Substitutions in an antibody Fv against a bacterial Dam-replacing domain protein

The target is a bacterial Dam-replacing domain protein: MLACEKTGRDSPSLRGWTVDVLNAVRRLGKSRFSLQELYESEEDLKALHPQNQNVRAKIRQQLQILRDLGLLDFISPGEYSVRN

The starting Fv, numbered sequentially along each chain: VH: EVQLVESGPALVKPTQTLTLTCSFSGFSVSTVIVEISWIRQPPGKALEWLALIDLNPSSNYITYSSSLKTRLTISKDTSKSQVVLTMTNMDPVDTATYYCARLGDLSGQLDDPFDLWGRGTLVTVSS VL: QPVLTQPPSASGTPGQRVTISCSGSSSNFAGTPVSWYQQVPGTAPKLLIYGNNKRPSGVPDRFSGSKSATSASLAISGLQSEDEADYYCAAYDLSGSLLYVFGGGTKLTVL

Co-folded model of the target and the binder:
Amino acid sequence: MLACEKTGRDSPSLRGWTVDVLNAVRRLGKSRFSLQELYESEEDLKALHPQNQNVRAKIRQQLQILRDLGLLDFISPGEYSVRN
Amino acid sequence: EVQLVESGPALVKPTQTLTLTCSFSGFSVSTVIVEISWIRQPPGKALEWLALIDLNPSSNYITYSSSLKTRLTISKDTSKSQVVLTMTNMDPVDTATYYCARLGDLSGQLDDPFDLWGRGTLVTVSS
Amino acid sequence: QPVLTQPPSASGTPGQRVTISCSGSSSNFAGTPVSWYQQVPGTAPKLLIYGNNKRPSGVPDRFSGSKSATSASLAISGLQSEDEADYYCAAYDLSGSLLYVFGGGTKLTVL
């Protein structure tokens, strides 16, 4: 995606949340993972997105987005599986 | 019985610090998502979210409303089943009913509802 | 400026259907689940709808919710006098801070 305005902007940075959370999931190196395991990435995600003030809510939102994109399944409360 | 009960002073003078306690009972703090938020409502006005804290004993996770961040402190003592909110430099515009509410995960789908509310406590700020 | 916009009031007669809208920005609202809360005067808010369209146990099926990219809607069919209350939508504000926000509220009057 290209820049949104001639003077400012940063669409790649804003669009990057979903990719960054997907990468955090992939860095776990396992097909099944818990919410608590993914929360271990919160400091890395805060560093990439310093304007965000509720990183755990954002992680939860991004898990819903990844589910809706067909990239993972919700197995049971707090337990998720990566689709291949 | 699953419940939340707010307690604190009914009357506070301007510039004083407000301390409110939310006593919780009847549910586990080791579940996937269990957070307590403070939410206030001035008389005749809309609800305003203030702060949250994760109740999981191994977590130090806290978030504040950006507009009120410098005035708010939230803490917990899970051994006493309590969450405490402190708000500094109270002003008459801070007169409101203060609620604590639980953010849970009813469906396991991460929809983040406030599924349990206390009855609220009215705090009046007046000289 | 409110992130979630509701009409300040709505009304209907017993037995009719009423809808209450909740508008958000299009850029982030599509991916955010919306909750609805009912507040009878003098009482605490009560969860009515979560995840856009789900009812918790104990909420009658005449309450329903829906959501699009830019708005959410609460519908109340078979309107009853006890439905007279304030109704709030709520969601995360996705403007970068991700704070939880409530709409301004809608006072429903049953005529």

All structures and binding outcomes here are computer predictions, not measurements.

Q: What happens with heavy L to K at position 110, D to P at 111 and D to E at 112?

A: Heavy L110 nestles against target R60, L63, Q64, F74 and Y80, while the aspartates bind Q64 and R60, respectively. Predicted affinity is far lower, with no reliable pose. Lysine may suit this largely hydrophobic pocket poorly, and proline may distort the loop.

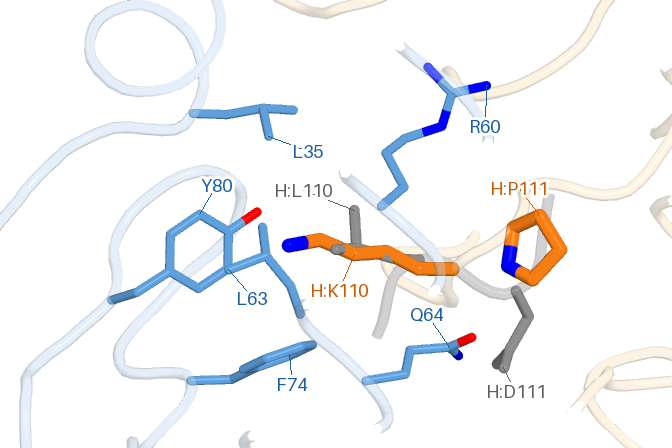
Overlay of heavy L110K and D111P near target R60, Q64 and F74, with old side chains gray, new ones orange and target residues blue. Each close-up shows one of several predicted models, with close polar atoms joined by dashes; some don't hold up in repeat predictions, and the text doesn't count them.

Q: What about heavy L to K at position 110 with light S to L at 97?

A: The leucine fills that pocket, and light S97 shares a backbone hydrogen bond with target Q53. The variant ranks far worse and cannot be placed confidently. Suspicion falls on the recurring lysine, though it is never tested alone.

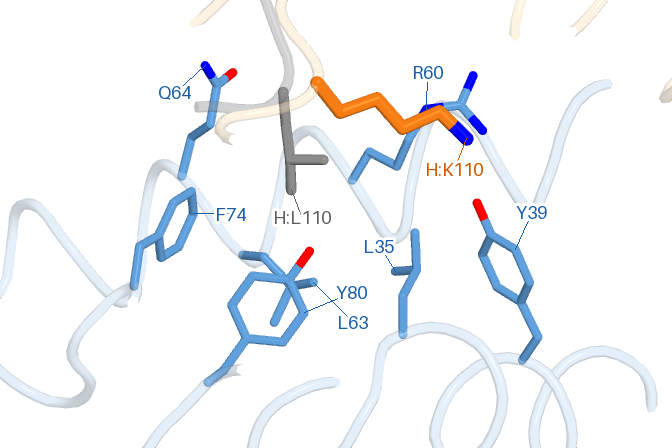
Overlay of heavy L110K near target L63, F74 and Y80.

Q: How do heavy L to Y at position 52 and light L to E at 98 fare?

A: Heavy L52 grazes target N54, and light L98 rests on A57 and K58. This is a much poorer predicted binder, lacking a dependable pose. Crowding by tyrosine or lost leucine packing could be responsible.

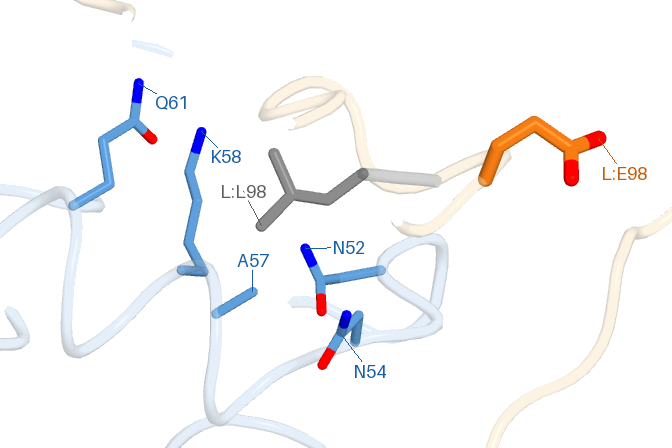
Overlay of light L98E near target A57 and K58.

Q: What follows from heavy E to I at position 35, heavy Y to F at 61 and light S to Q at 97?

A: Heavy E35 forms a salt bridge with target R60, heavy Y61 hydrogen-bonds to N54 and the V55 and R56 backbone, and light S97 binds Q53. Predicted affinity is much lower, and the pose is uncertain. Removing both a carboxylate and a hydroxyl probably strips away polar anchors.

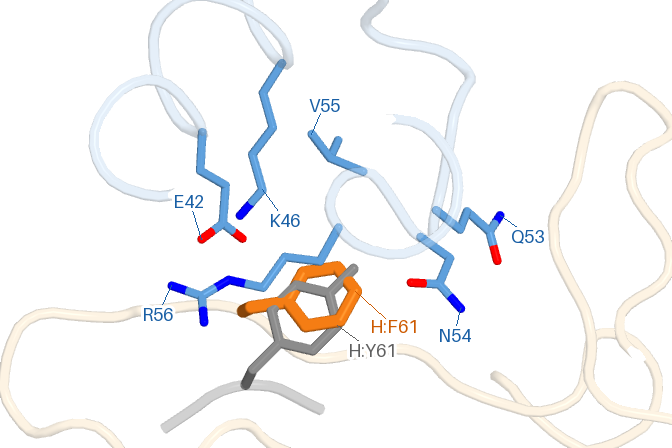
Heavy Y61F near target N54, V55 and R56.

Q: And light G to Y at position 31, Y to N at 92 and L to F at 94?

A: Light G31 brushes target Q61, light Y92 touches A57 and hydrogen-bonds to R60, and light L94 skims K58 and Q61. The design ranks better and becomes the parent. Light Y31 covers target I65 and makes a backbone hydrogen bond to Q61, while light F94 lies against A57, K58 and Q61. This added packing seems to outweigh losing the bond to R60 and a few neighboring contacts.

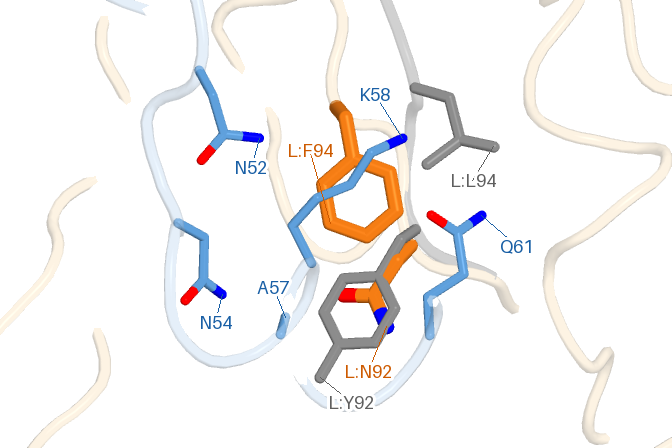
Overlay of light L94F and Y92N near target A57, K58 and Q61.

Q: What do heavy Q to D at position 109 and light N to E at 28 do?

A: Heavy Q109 hydrogen-bonds to target R67 and, through its backbone, Q64. Light N28 hydrogen-bonds to K58. Predicted affinity is higher, so both substitutions join the parent. Heavy D109 keeps only the backbone bond, but light E28 forms a salt bridge with K58 and a hydrogen bond to Q61. That charge pairing may explain the gain.

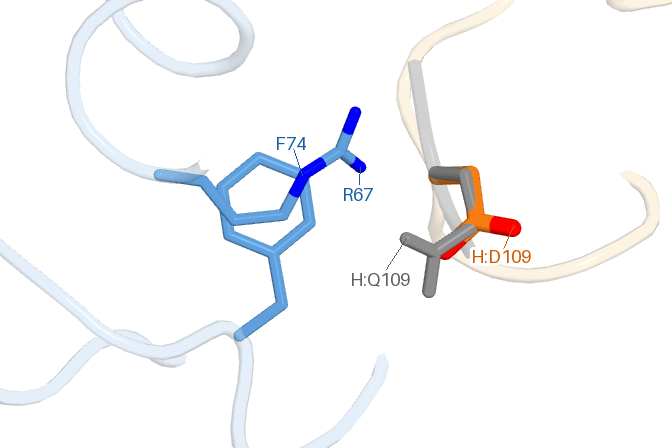
Heavy Q109D near target R67 and F74.

Q: What comes of heavy E to Y at position 35, heavy Y to F at 61 and light S to D at 97?

A: Heavy E35 pairs with target R60, heavy Y61 grips N54 through R56, and light S97 now only grazes Q53. The step ranks far worse. Heavy Y35 hydrogen-bonds to R60 without balancing its charge, heavy F61 shifts to Q53 and N54, and heavy D54 loses its salt bridge to R56. Both arginines are probably less well held.

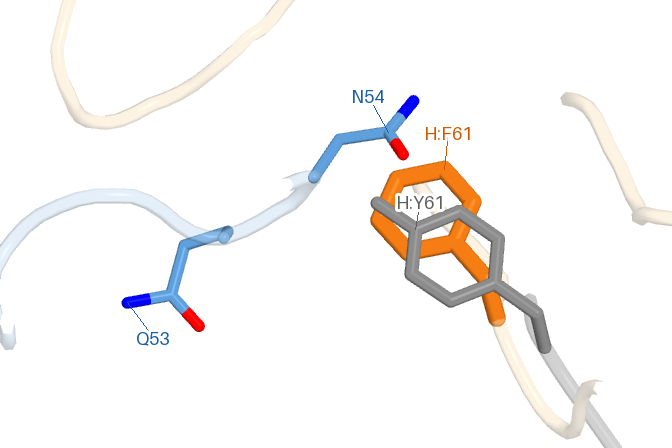
Overlay of heavy Y61F near target Q53 and N54.

Q: How about heavy V to P at position 32, heavy D to L at 109 and light F to L at 94?

A: Heavy V32 touches target L35, P77 and G78, and its backbone binds Q36. Heavy D109 binds Q64, and light F94 covers A57, K58 and Q61. Predicted affinity is far lower, with no trustworthy pose. Proline's missing amide hydrogen and the lost aromatic ring may both matter.

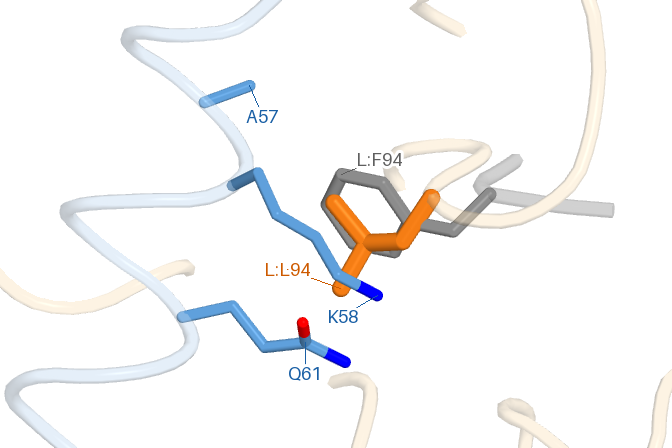
Overlay of light F94L near target A57, K58 and Q61.

Q: Where do light E to W at position 28 and L to S at 98 lead?

A: Light E28 binds target K58 and Q61, and light L98 leans on N52. The result is a poorer predicted binder. The tryptophan packs against target W17 and K58, and the serine hydrogen-bonds to N52, but these apparently cannot replace the salt bridge and leucine packing.

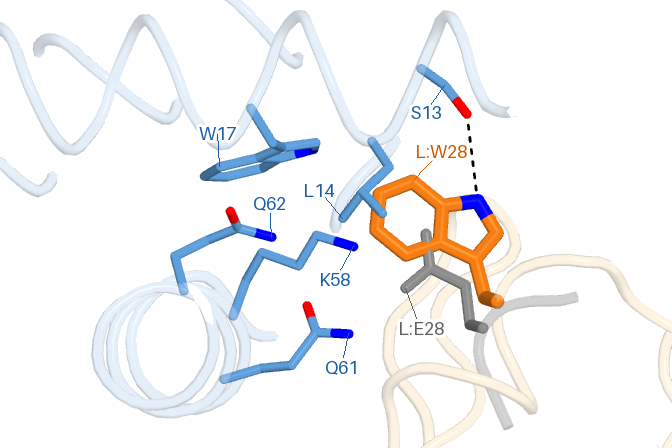
Light E28W near target W17, K58 and Q61.

Q: What happens with heavy E to R at position 35 and light P to K at 33?

A: The glutamate pairs with target R60, and the proline rests on Q64. The variant ranks far worse, and its placement is unreliable. Repulsion between the new arginine and R60 is a plausible contributor.

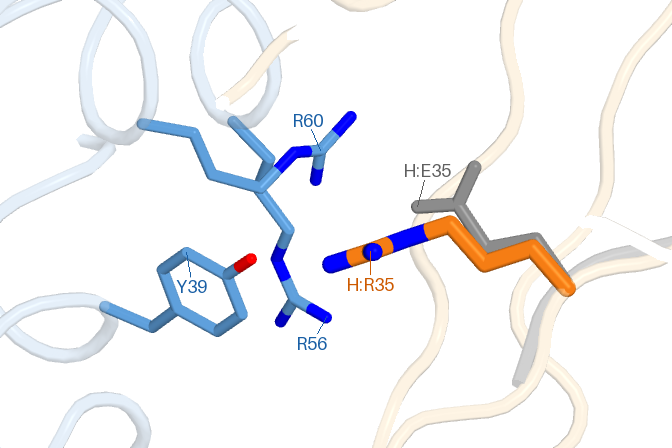
Overlay of heavy E35R near target R56 and R60.

Q: What about heavy D to G at position 115, light Y to I at 31 and light F to L at 94?

A: Heavy D115 has no lasting target contact, while the two aromatics cover target A57, K58, Q61 and I65. Predicted affinity is lower. Light I31 still touches Q61 and I65 but loses the backbone bond, and light L94 loses steady contact, suggesting that smaller side chains cover this surface less well.

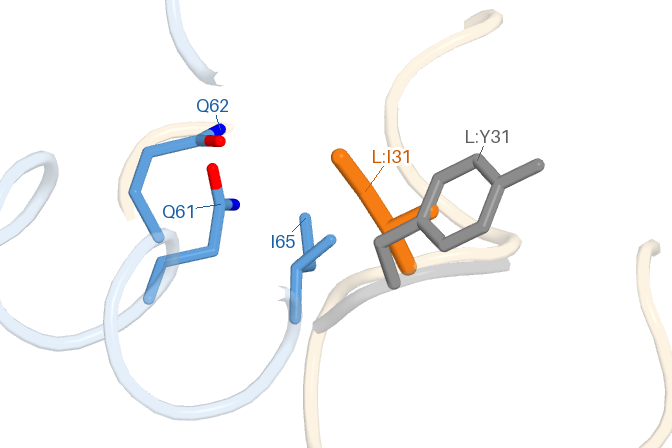
Light Y31I near target Q61 and I65.

Q: How do heavy Y to G at position 61 and light Y to E at 31 compare?

A: Heavy Y61 contacts target E42 and N54 through R56, and light Y31 contacts Q61 and I65. This step ranks worse. Light E31 preserves both contacts, whereas heavy G61 holds none, making the missing heavy tyrosine the likelier cause.

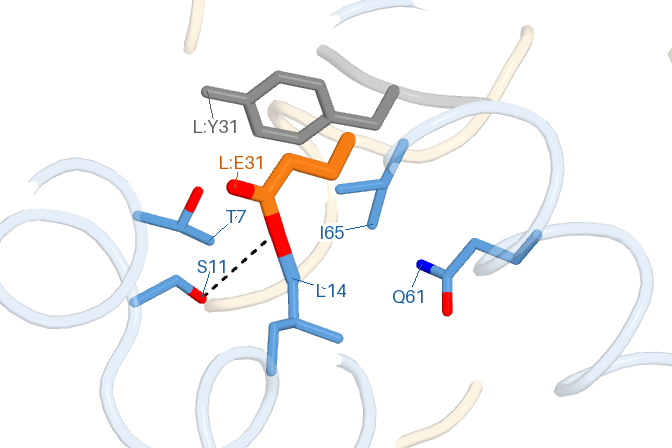
Light Y31E near target Q61 and I65.

Q: And heavy V to P at position 32, D to Y at 109 and D to E at 112?

A: Heavy V32 meets target L35, Q36, P77 and G78, heavy D109 binds Q64, and heavy D112 pairs with R60. The design is a far poorer predicted binder. The glutamate keeps the salt bridge and the tyrosine reaches R67 and F74, but the proline retains only G78. Heavy Y61 and L110 also shed contacts, suggesting a wider shift.

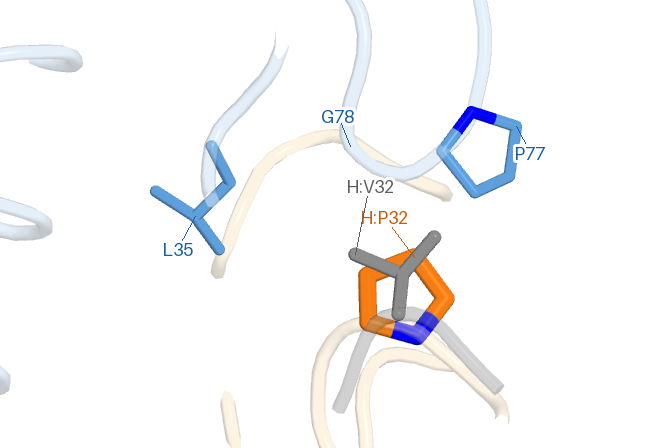
Heavy V32P near target L35, P77 and G78.

Q: What do heavy D to L at position 109 and L to E at 110 do?

A: Both bind target Q64 through their backbones, and the leucine fills the pocket beside F74. Predicted affinity is lower. Heavy E110 hydrogen-bonds to target G78 and Y80 but loses R60 and L63, heavy L109 makes only glancing contacts, and heavy V32 loosens. Polar bonds seem a poor exchange for hydrophobic packing here.

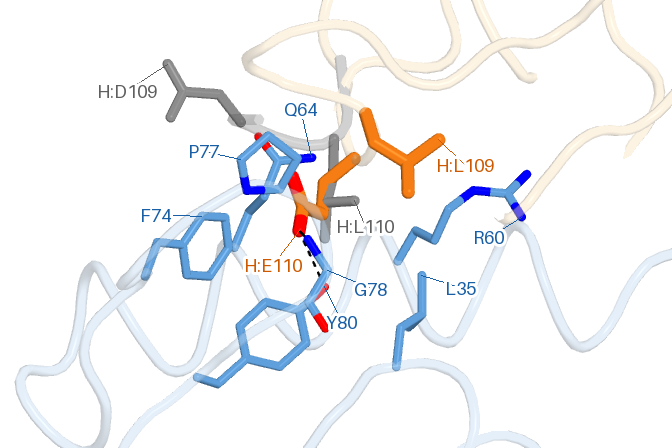
Heavy L110E and D109L near target Q64, F74 and Y80.

Q: What follows from heavy Y to W at position 61, D to Y at 109 and D to Q at 112?

A: These residues hold the target's N54 through R56, Q64 and R60, respectively. The variant ranks far worse, without a credible pose. Tryptophan may fit poorly, and glutamine cannot supply the salt bridge.

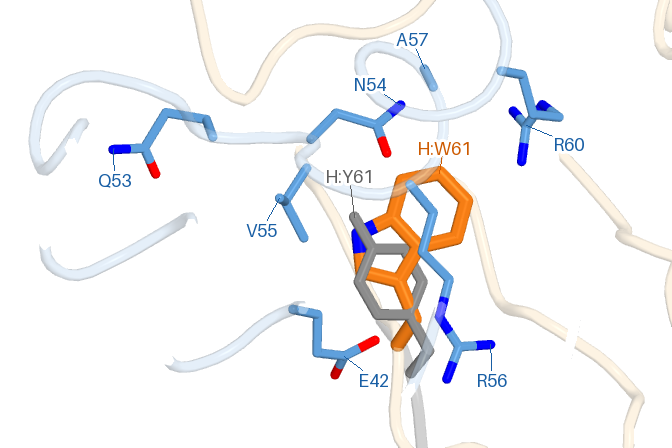
Overlay of heavy Y61W near target N54, V55 and R56.

The best predicted binder comes from the sixth step, carrying heavy D109 and light E28, Y31, N92 and F94: VH: EVQLVESGPALVKPTQTLTLTCSFSGFSVSTVIVEISWIRQPPGKALEWLALIDLNPSSNYITYSSSLKTRLTISKDTSKSQVVLTMTNMDPVDTATYYCARLGDLSGDLDDPFDLWGRGTLVTVSS VL: QPVLTQPPSASGTPGQRVTISCSGSSSEFAYTPVSWYQQVPGTAPKLLIYGNNKRPSGVPDRFSGSKSATSASLAISGLQSEDEADYYCAANDFSGSLLYVFGGGTKLTVL

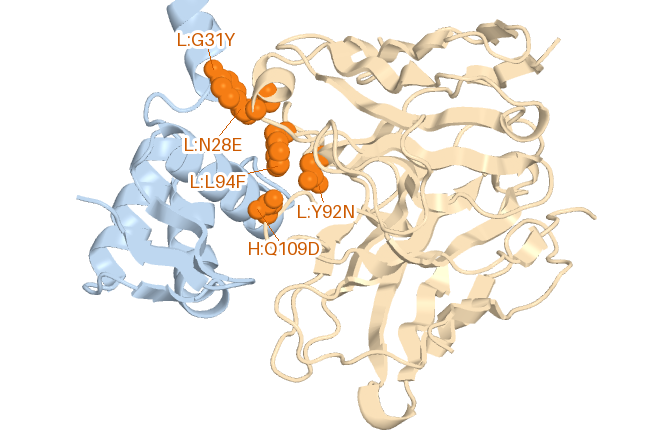
The final complex, target pale blue and binder pale orange, with side chains changed from the start as orange spheres.

Q: What does this target want from a binder?

A: The predictions favor acids facing its basic residues: heavy E35 and D112 at R60, heavy D54 at R56, and light E28 at K58. They favor leucine at heavy 110 for the hydrophobic pocket, tyrosine at heavy 61 for packing and hydrogen bonds, valine at heavy 32, and aromatics at light 31 and 94 along the helix bearing target Q61. They disfavor charge at heavy 110, proline at heavy 32, and neutral or positive replacements for the acids facing R60. Because substitutions always come in groups, each individual preference remains an inference.